Redesigning a helical minibinder against a Rhodocyclales zinc protease

The binder covered a helical stretch near the N-terminus of a zinc protease from Rhodocyclales, a surface of exposed hydrophobic side chains bordered by charged ones. The binder itself was a 67-residue pair of helices joined by a short loop.

Target sequence: MGHHLQPGDQLPGRIRFTLAHELGHYLVHRHLQASFNCSEVDTTQWDSDERKIEFEANTFASYLLMPADDYRRQIQGATIDLDVLGACADRYGVSMTSAILKWLELTPQRAVLVMSQNGIVQWACGSESGKWLSMHLNKRLANVQRRPLPAMSATRLDTDTNVDRLGTPIDARIWFPQETDGMVAREMRIASDFYRQTMTLLVLPPEVKPWERDKTDDDDDGLENTFDRFVRNGQPPVR

Starting binder: SEEQIREYAKYLEETRERELKEFKEMLKRMGFSKSQVAEIMSSSEKAVDRLLKEYYDDFVERVRAAS

This is the structural model for those sequences.
Amino acid sequence: MGHHLQPGDQLPGRIRFTLAHELGHYLVHRHLQASFNCSEVDTTQWDSDERKIEFEANTFASYLLMPADDYRRQIQGATIDLDVLGACADRYGVSMTSAILKWLELTPQRAVLVMSQNGIVQWACGSESGKWLSMHLNKRLANVQRRPLPAMSATRLDTDTNVDRLGTPIDARIWFPQETDGMVAREMRIASDFYRQTMTLLVLPPEVKPWERDKTDDDDDGLENTFDRFVRNGQPPVR
Amino acid sequence: SEEQIREYAKYLEETRERELKEFKEMLKRMGFSKSQVAEIMSSSEKAVDRLLKEYYDDFVERVRAAS
């Protein structure tokens, strides 16, 4: 943002911008070690990449903090696909990743954006209704190991193109073993600006609820719903 | 005056605490793990503290220049 605010109104907004900027670095840039830190490179290339990274983080922060009403109008009534998200990115002058993260904030659909590097999940960020999907992917395996991409996912199989703008239909259980057998997820591979980094957007149909559940606001700390507990009880611990 | 400086420092700290708390809750709603939240908050707190030091130092300089 290039405009001047009144002194009394500046601080909360400046703090929120700083926080969003740091989140942008974590989501987009923190994991770029191969292209950024491993180069024995002339300082000019390193400085150029650093300026690009800071510009992208500032743009991300500005976008995330903008009022959501116009974005909602752009996506209202549309089946979300790569073309719709690309049009939103172009409209607001942001990266595809940023447009997806904003959509996740607003959508009622179960969806999760996954960033992987060298076939290993680094982070996942979900919509509110998809929170358990992202928590699942973010949970470390035994001894703090991150999850590999599922072997049968379209992302891991390195199928090169999303021929269909809706992505590849895939059995949801390939990514999420706790989901209903035969549930079809859409797996959309996102082009990455950075080497060996892949973004994947997963959109799932509504959760199948076996029975009415008593859910409180407290759904952090990795608590599983009743259905997940039932499925897991028939399986040995994963190592 | 020193009282003005003290009141401003209080304002900075109260705003810091409120905004960091709200940000942390947002990260939890996004589904980050506890370790990811801690990692993001650690770098975020450092960045906010650098920002607040600039605000504080600027305010102190202005108040003292006016006396």

At the start, the binder's helices lay along target L11, P12, I15, L19, L23 and Y26. Binder E19 formed a salt bridge with target R16, and binder E39 formed another with target R30. The region around the binder's loop also reached target C125, G126, S134 and N138.

Nothing here was measured: the structures were predicted, and every effect came from comparing computed interfaces. Each design added mutations to the best binder so far, called the working design, and was judged against it. Mutations always refer to the binder.

1. T15L/R16I/L52M ranked better and became the working design. In the first helix, binder T15 had rested on target L11 and P12, and leucine kept both while reaching target I15, plausibly a better match for this nonpolar patch. Binder I16 made no lasting contact, and M52 touched the same residues as the leucine it replaced. The binder also shifted, so that its Y55 hydrogen-bonded to D193 and lay against F194 in a target loop. The gain could not be assigned to any one mutation.

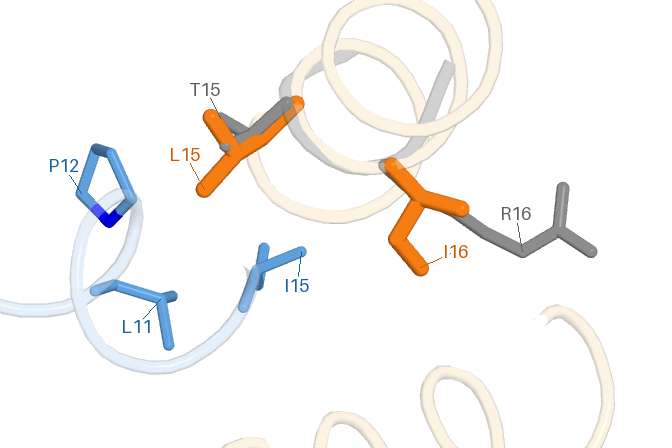
T15L and R16I near target L11, P12 and I15, with old side chains in gray, new ones in orange and target residues in blue. The close-ups each come from a single predicted structure, whose polar contacts are dashed; the text counts only contacts that most of the models share.

2. Y11E/S43D/Y55L was strongly disfavored by the calculation, which found no reliable placement for the binder. Binder Y11 and S43 had only grazed the target. Y55, in the second helix, had packed against target L11, R14, D193 and F194 and hydrogen-bonded to R14 and D193. Leucine lacks both the broad ring and the hydroxyl, making it the likeliest cause, although the two added negative charges may have contributed.

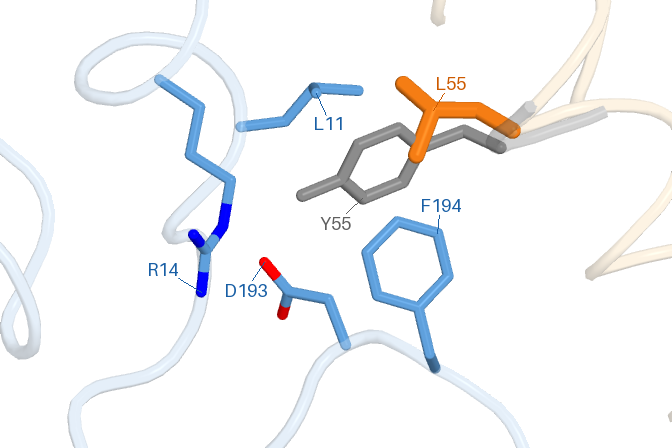
Y55L with target L11, R14, D193 and F194.

3. Y11N/E54F/A65M left the ranking essentially unchanged and was not kept. Binder N11 hydrogen-bonded to the backbone of target L5 and touched P7. F54 packed on target F194, which the glutamate had only brushed, and M65 met target Y195 as alanine had. The binder's N-terminal end gained contact with target L5, but its M52 lost target L11 and I15. Gains at the rim may have been offset by this loss nearer the center.

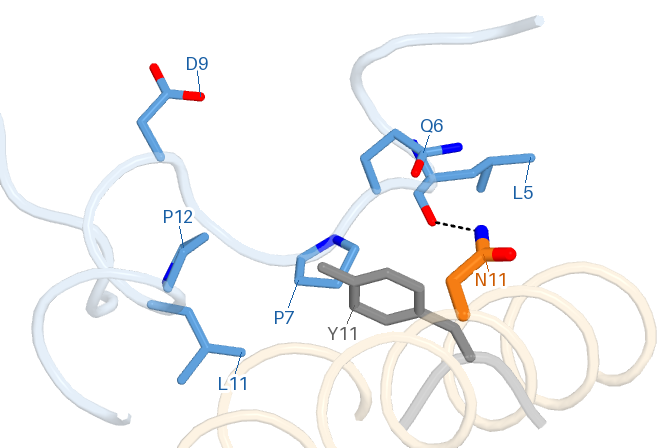
Y11N beside target L5, P7, L11 and P12.

4. With F23R/Q36N/D58S, predicted binding was much weaker, and the binder could not be positioned with confidence. Binder F23 had covered target L19, a hydrophobic spot poorly suited to a charged arginine. Binder D58 had lain against target F194 and Y195 and hydrogen-bonded to the Y195 backbone, which a shorter serine might not reach. Binder Q36 had made little contact. Either F23R or D58S could plausibly account for the result.

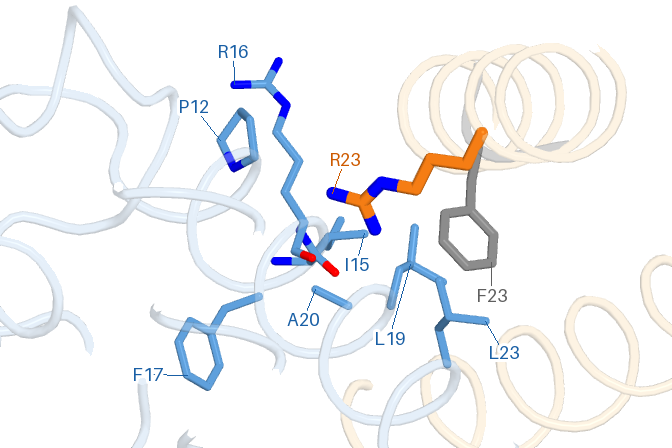
F23R among target I15, R16, L19, A20 and L23.

5. L15A/Y55E/D58N ranked far worse. Binder A15 scarcely reached the patch that leucine had covered. E55 formed a salt bridge with target R14 but gave up the tyrosine's other contacts, and N58 had no stable partner. The binder shifted, and its E61 also left target Y195. One new ion pair apparently could not make up for reduced packing and a lost hold on the target loop.

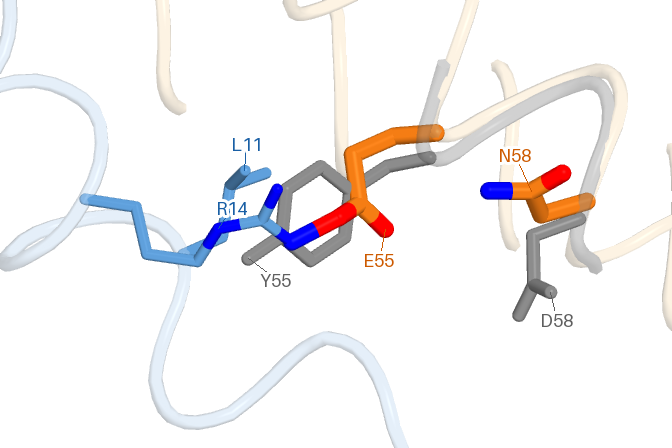
Y55E and D58N with target L11 and R14.

6. The calculation disfavored S44G/M52L/Y55E. Position 44 stayed marginal, and binder L52 covered target L11 and I15 just as methionine had. The clear change was at position 55, where glutamate retained only target L11. Binder D58, although not mutated, lost target F194 and Y195. This suggested that the tyrosine helped hold the neighboring part of its helix against the target loop.

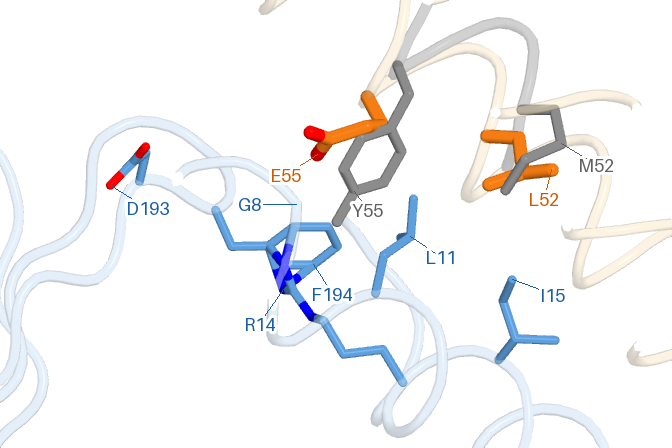
Y55E and M52L with target G8, L11, R14, I15, D193 and F194.

7. Predicted binding fell sharply for M26F/L51R/Y55L, and no dependable complex emerged. Binder M26 had only brushed target L23. Binder L51 had packed against target R14 and I15, so arginine would put a positive charge beside another and remove a hydrophobic partner. Because Y55L was present again, the effects of the other two mutations could not be separated from it.

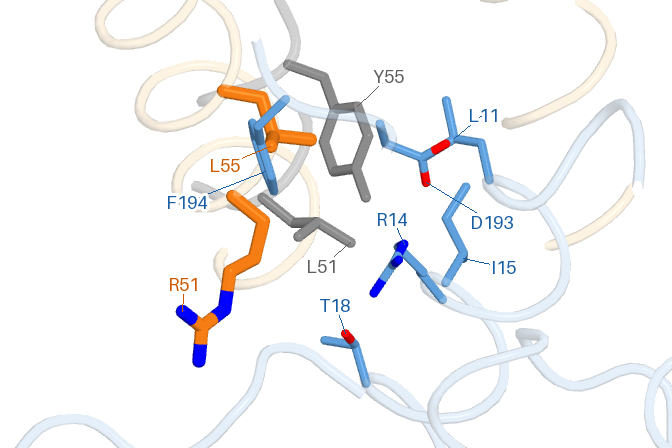
Y55L and L51R with target L11, R14, I15, T18, D193 and F194.

8. E17Q/Q36E/M52L was favored by the calculation and became the working design. Binder Q36, early in the second helix, had only skimmed target Y26. Glutamate packed against that ring, hydrogen-bonded to it and formed a salt bridge with target R30. Position 17 stayed off the interface, restoring leucine at 52 kept the same contacts, and binder Y55 additionally touched target G8. Q36E offered the clearest explanation, since a carboxylate complements both a tyrosine hydroxyl and an arginine, but it was not tested alone.

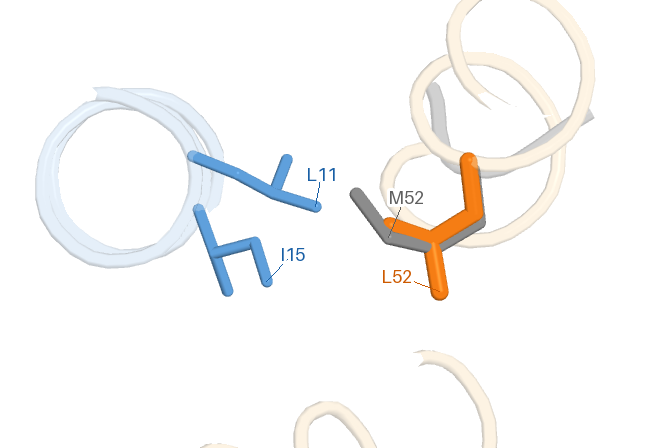
M52L against target L11 and I15.

9. E22D/F59Y/E61R ranked much worse. Binder position 22 made no regular contact before or after, and Y59 touched target P7 as phenylalanine had. Binder E61 had packed on target Y195, whereas arginine found no partner, perhaps because target R196 repelled it. The binder moved, and its Y55 lost packing on target G8 and R14 and the hydrogen bond to D193. Keeping the tyrosine was evidently not enough to keep its interactions.

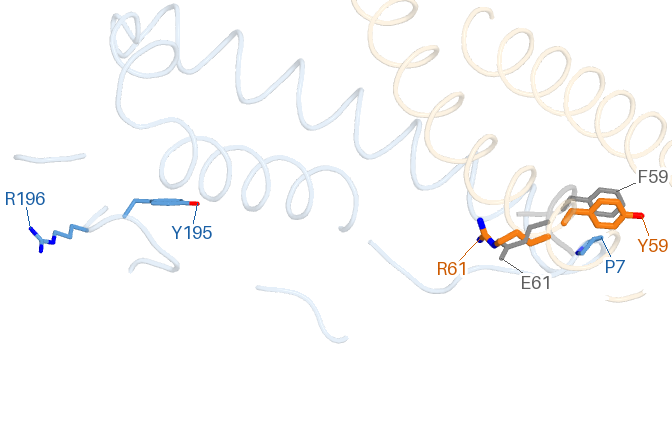
F59Y and E61R near target P7, Y195 and R196.

10. The calculation strongly disfavored L20I/I40M/E54D. Binder M40 actually touched more than isoleucine had, adding target L23 and L27 to Y26. However, binder I20 lost a light contact with target L19, and the shorter D54 no longer reached target F194. In the shifted complex, binder M30 left target L23, V48 left target I15, and E36 lost its hydrogen bond to target Y26. The longer methionine may have gained contacts by displacing its neighbors.

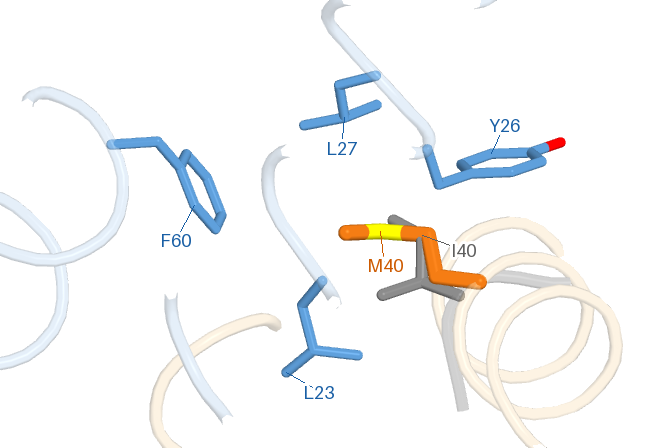
I40M with target L23, Y26, L27 and F60.

11. L12M/R29G/K34P ranked about level with the working design and was not carried forward. Binder M12 packed more fully on target L11, while positions 29 and 34, on either side of the binder's loop, remained clear of the target. Binder E61 gained a salt bridge with target R196, and binder L52 lost target I15. These modest exchanges appeared to cancel.

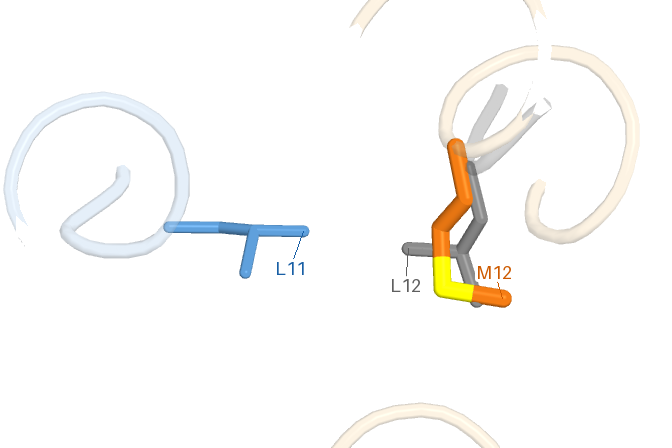
L12M beside target L11.

12. M26F/I40M/R62E gave much weaker predicted binding, with no trustworthy arrangement of the two chains. Binder R62 had packed on target P7 and Y195 and hydrogen-bonded to the backbone of D193. Glutamate could not donate that bond and would bring a negative charge near the aspartate. M26F and I40M, at the positions facing target L23 and Y26, had each appeared in another poorly ranked design, so the cause remained uncertain.

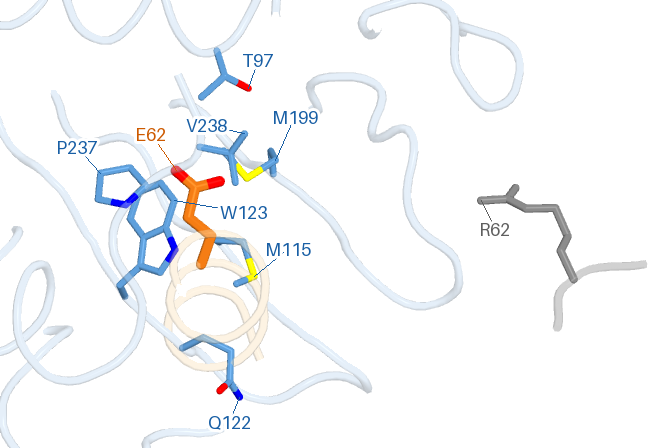
R62E with target T97, M115, Q122, W123, M199, P237 and V238.

13. E36Q/K53Q/Y55M fell far down the ranking. Binder Q36 still touched target Y26 but lost the hydrogen bond to it and the salt bridge with R30. M55 kept only target L11, and binder D58 again left the target loop. Position 53 stayed off the interface. The binder shifted and regained starting contacts with target G126, S134 and N138, which apparently did not compensate for weakened polar interactions at both ends of the second helix.

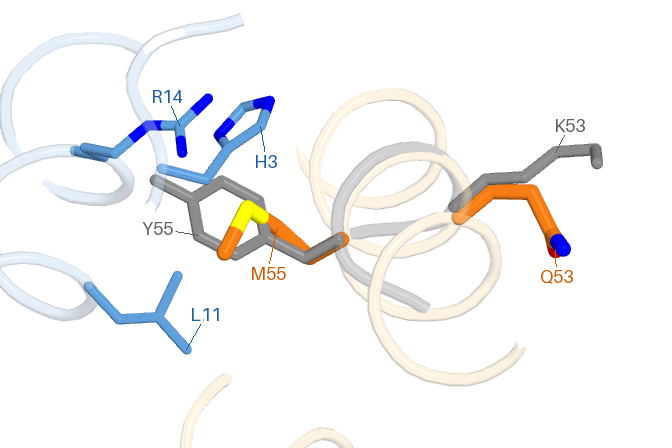
Y55M and K53Q with target H3, L11 and R14.

14. Predicted binding was far weaker for L15T/I16R/E36Q, which restored the starting sequence except for E17Q. Binder T15 lost target I15, and binder R16 only grazed it. Q36 hydrogen-bonded to target Y26 and N138 but made no salt bridge with R30. As the binder shifted, its Y55 lost the hydrogen bond to target R14. The reversal supported the combined value of binder L15, I16 and E36, and suggested that E17Q alone did little.

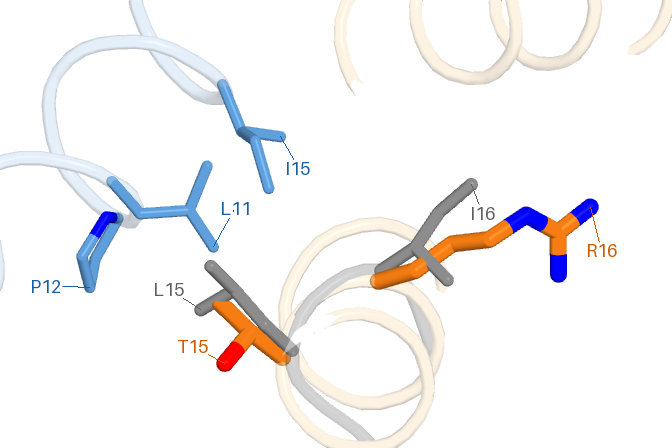
L15T and I16R near target L11, P12 and I15.

15. L51R/D58M/R62Y was heavily disfavored. Binder R51 gave up target L11, R14 and I15 and only brushed T18, consistent with a charge avoiding that patch. M58 lost its hold on the target loop, and Y62 kept target Y195 but lost P7 and the hydrogen bond to the D193 backbone. Binder Y55 also lost its hydrogen bond to target R14. The hydrophobic center and the loop contacts were thus weakened together.

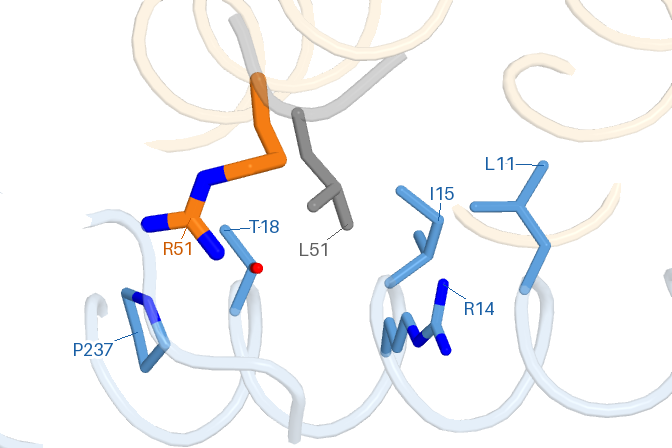
L51R with target L11, R14, I15, T18 and P237.

The best overall was design 8, which differed from the start by T15L/R16I/E17Q/Q36E. It ranked far better than the starting binder, and its interface was predicted with confidence.

Final binder: SEEQIREYAKYLEELIQRELKEFKEMLKRMGFSKSEVAEIMSSSEKAVDRLLKEYYDDFVERVRAAS

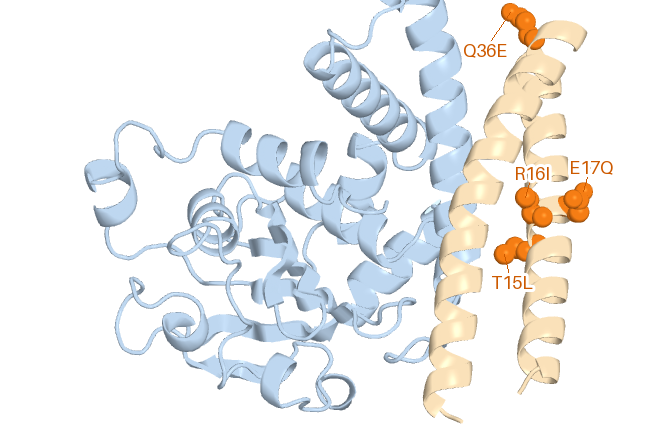
The final complex, with the target in pale blue, the binder in pale orange and the side chains that differ from the start as orange spheres.

The predictions favored a continuous hydrophobic face with polar anchors at both ends, although mutations always came in groups and individual roles were inferred. Binder L15, V48, L51 and L52 covered the patch around target L11 and I15, while binder F23, L27, M30, F32 and I40 extended the cover across target L19, L23, Y26 and L27. At one end, the preferred partner for target Y26 and R30 was a glutamate at 36. At the other, it was a tyrosine at 55, packing and hydrogen bonding between target R14 and the D193 loop, supported by D58 and R62 bonding to that loop's backbone. Binder E19 paired with target R16 in between.

The calculations argued against replacing binder Y55, since every design with leucine, glutamate or methionine there ranked worse. They also disfavored designs with arginine at 23, 51 or 61, smaller residues at 15, bulkier or longer ones at 26 and 40, or substitutions at 58 and 62. Positions 11, 12, 29, 34 and 65 tolerated some change, but extra contacts at the rim brought no predicted advantage in the designs that also lost packing at the center.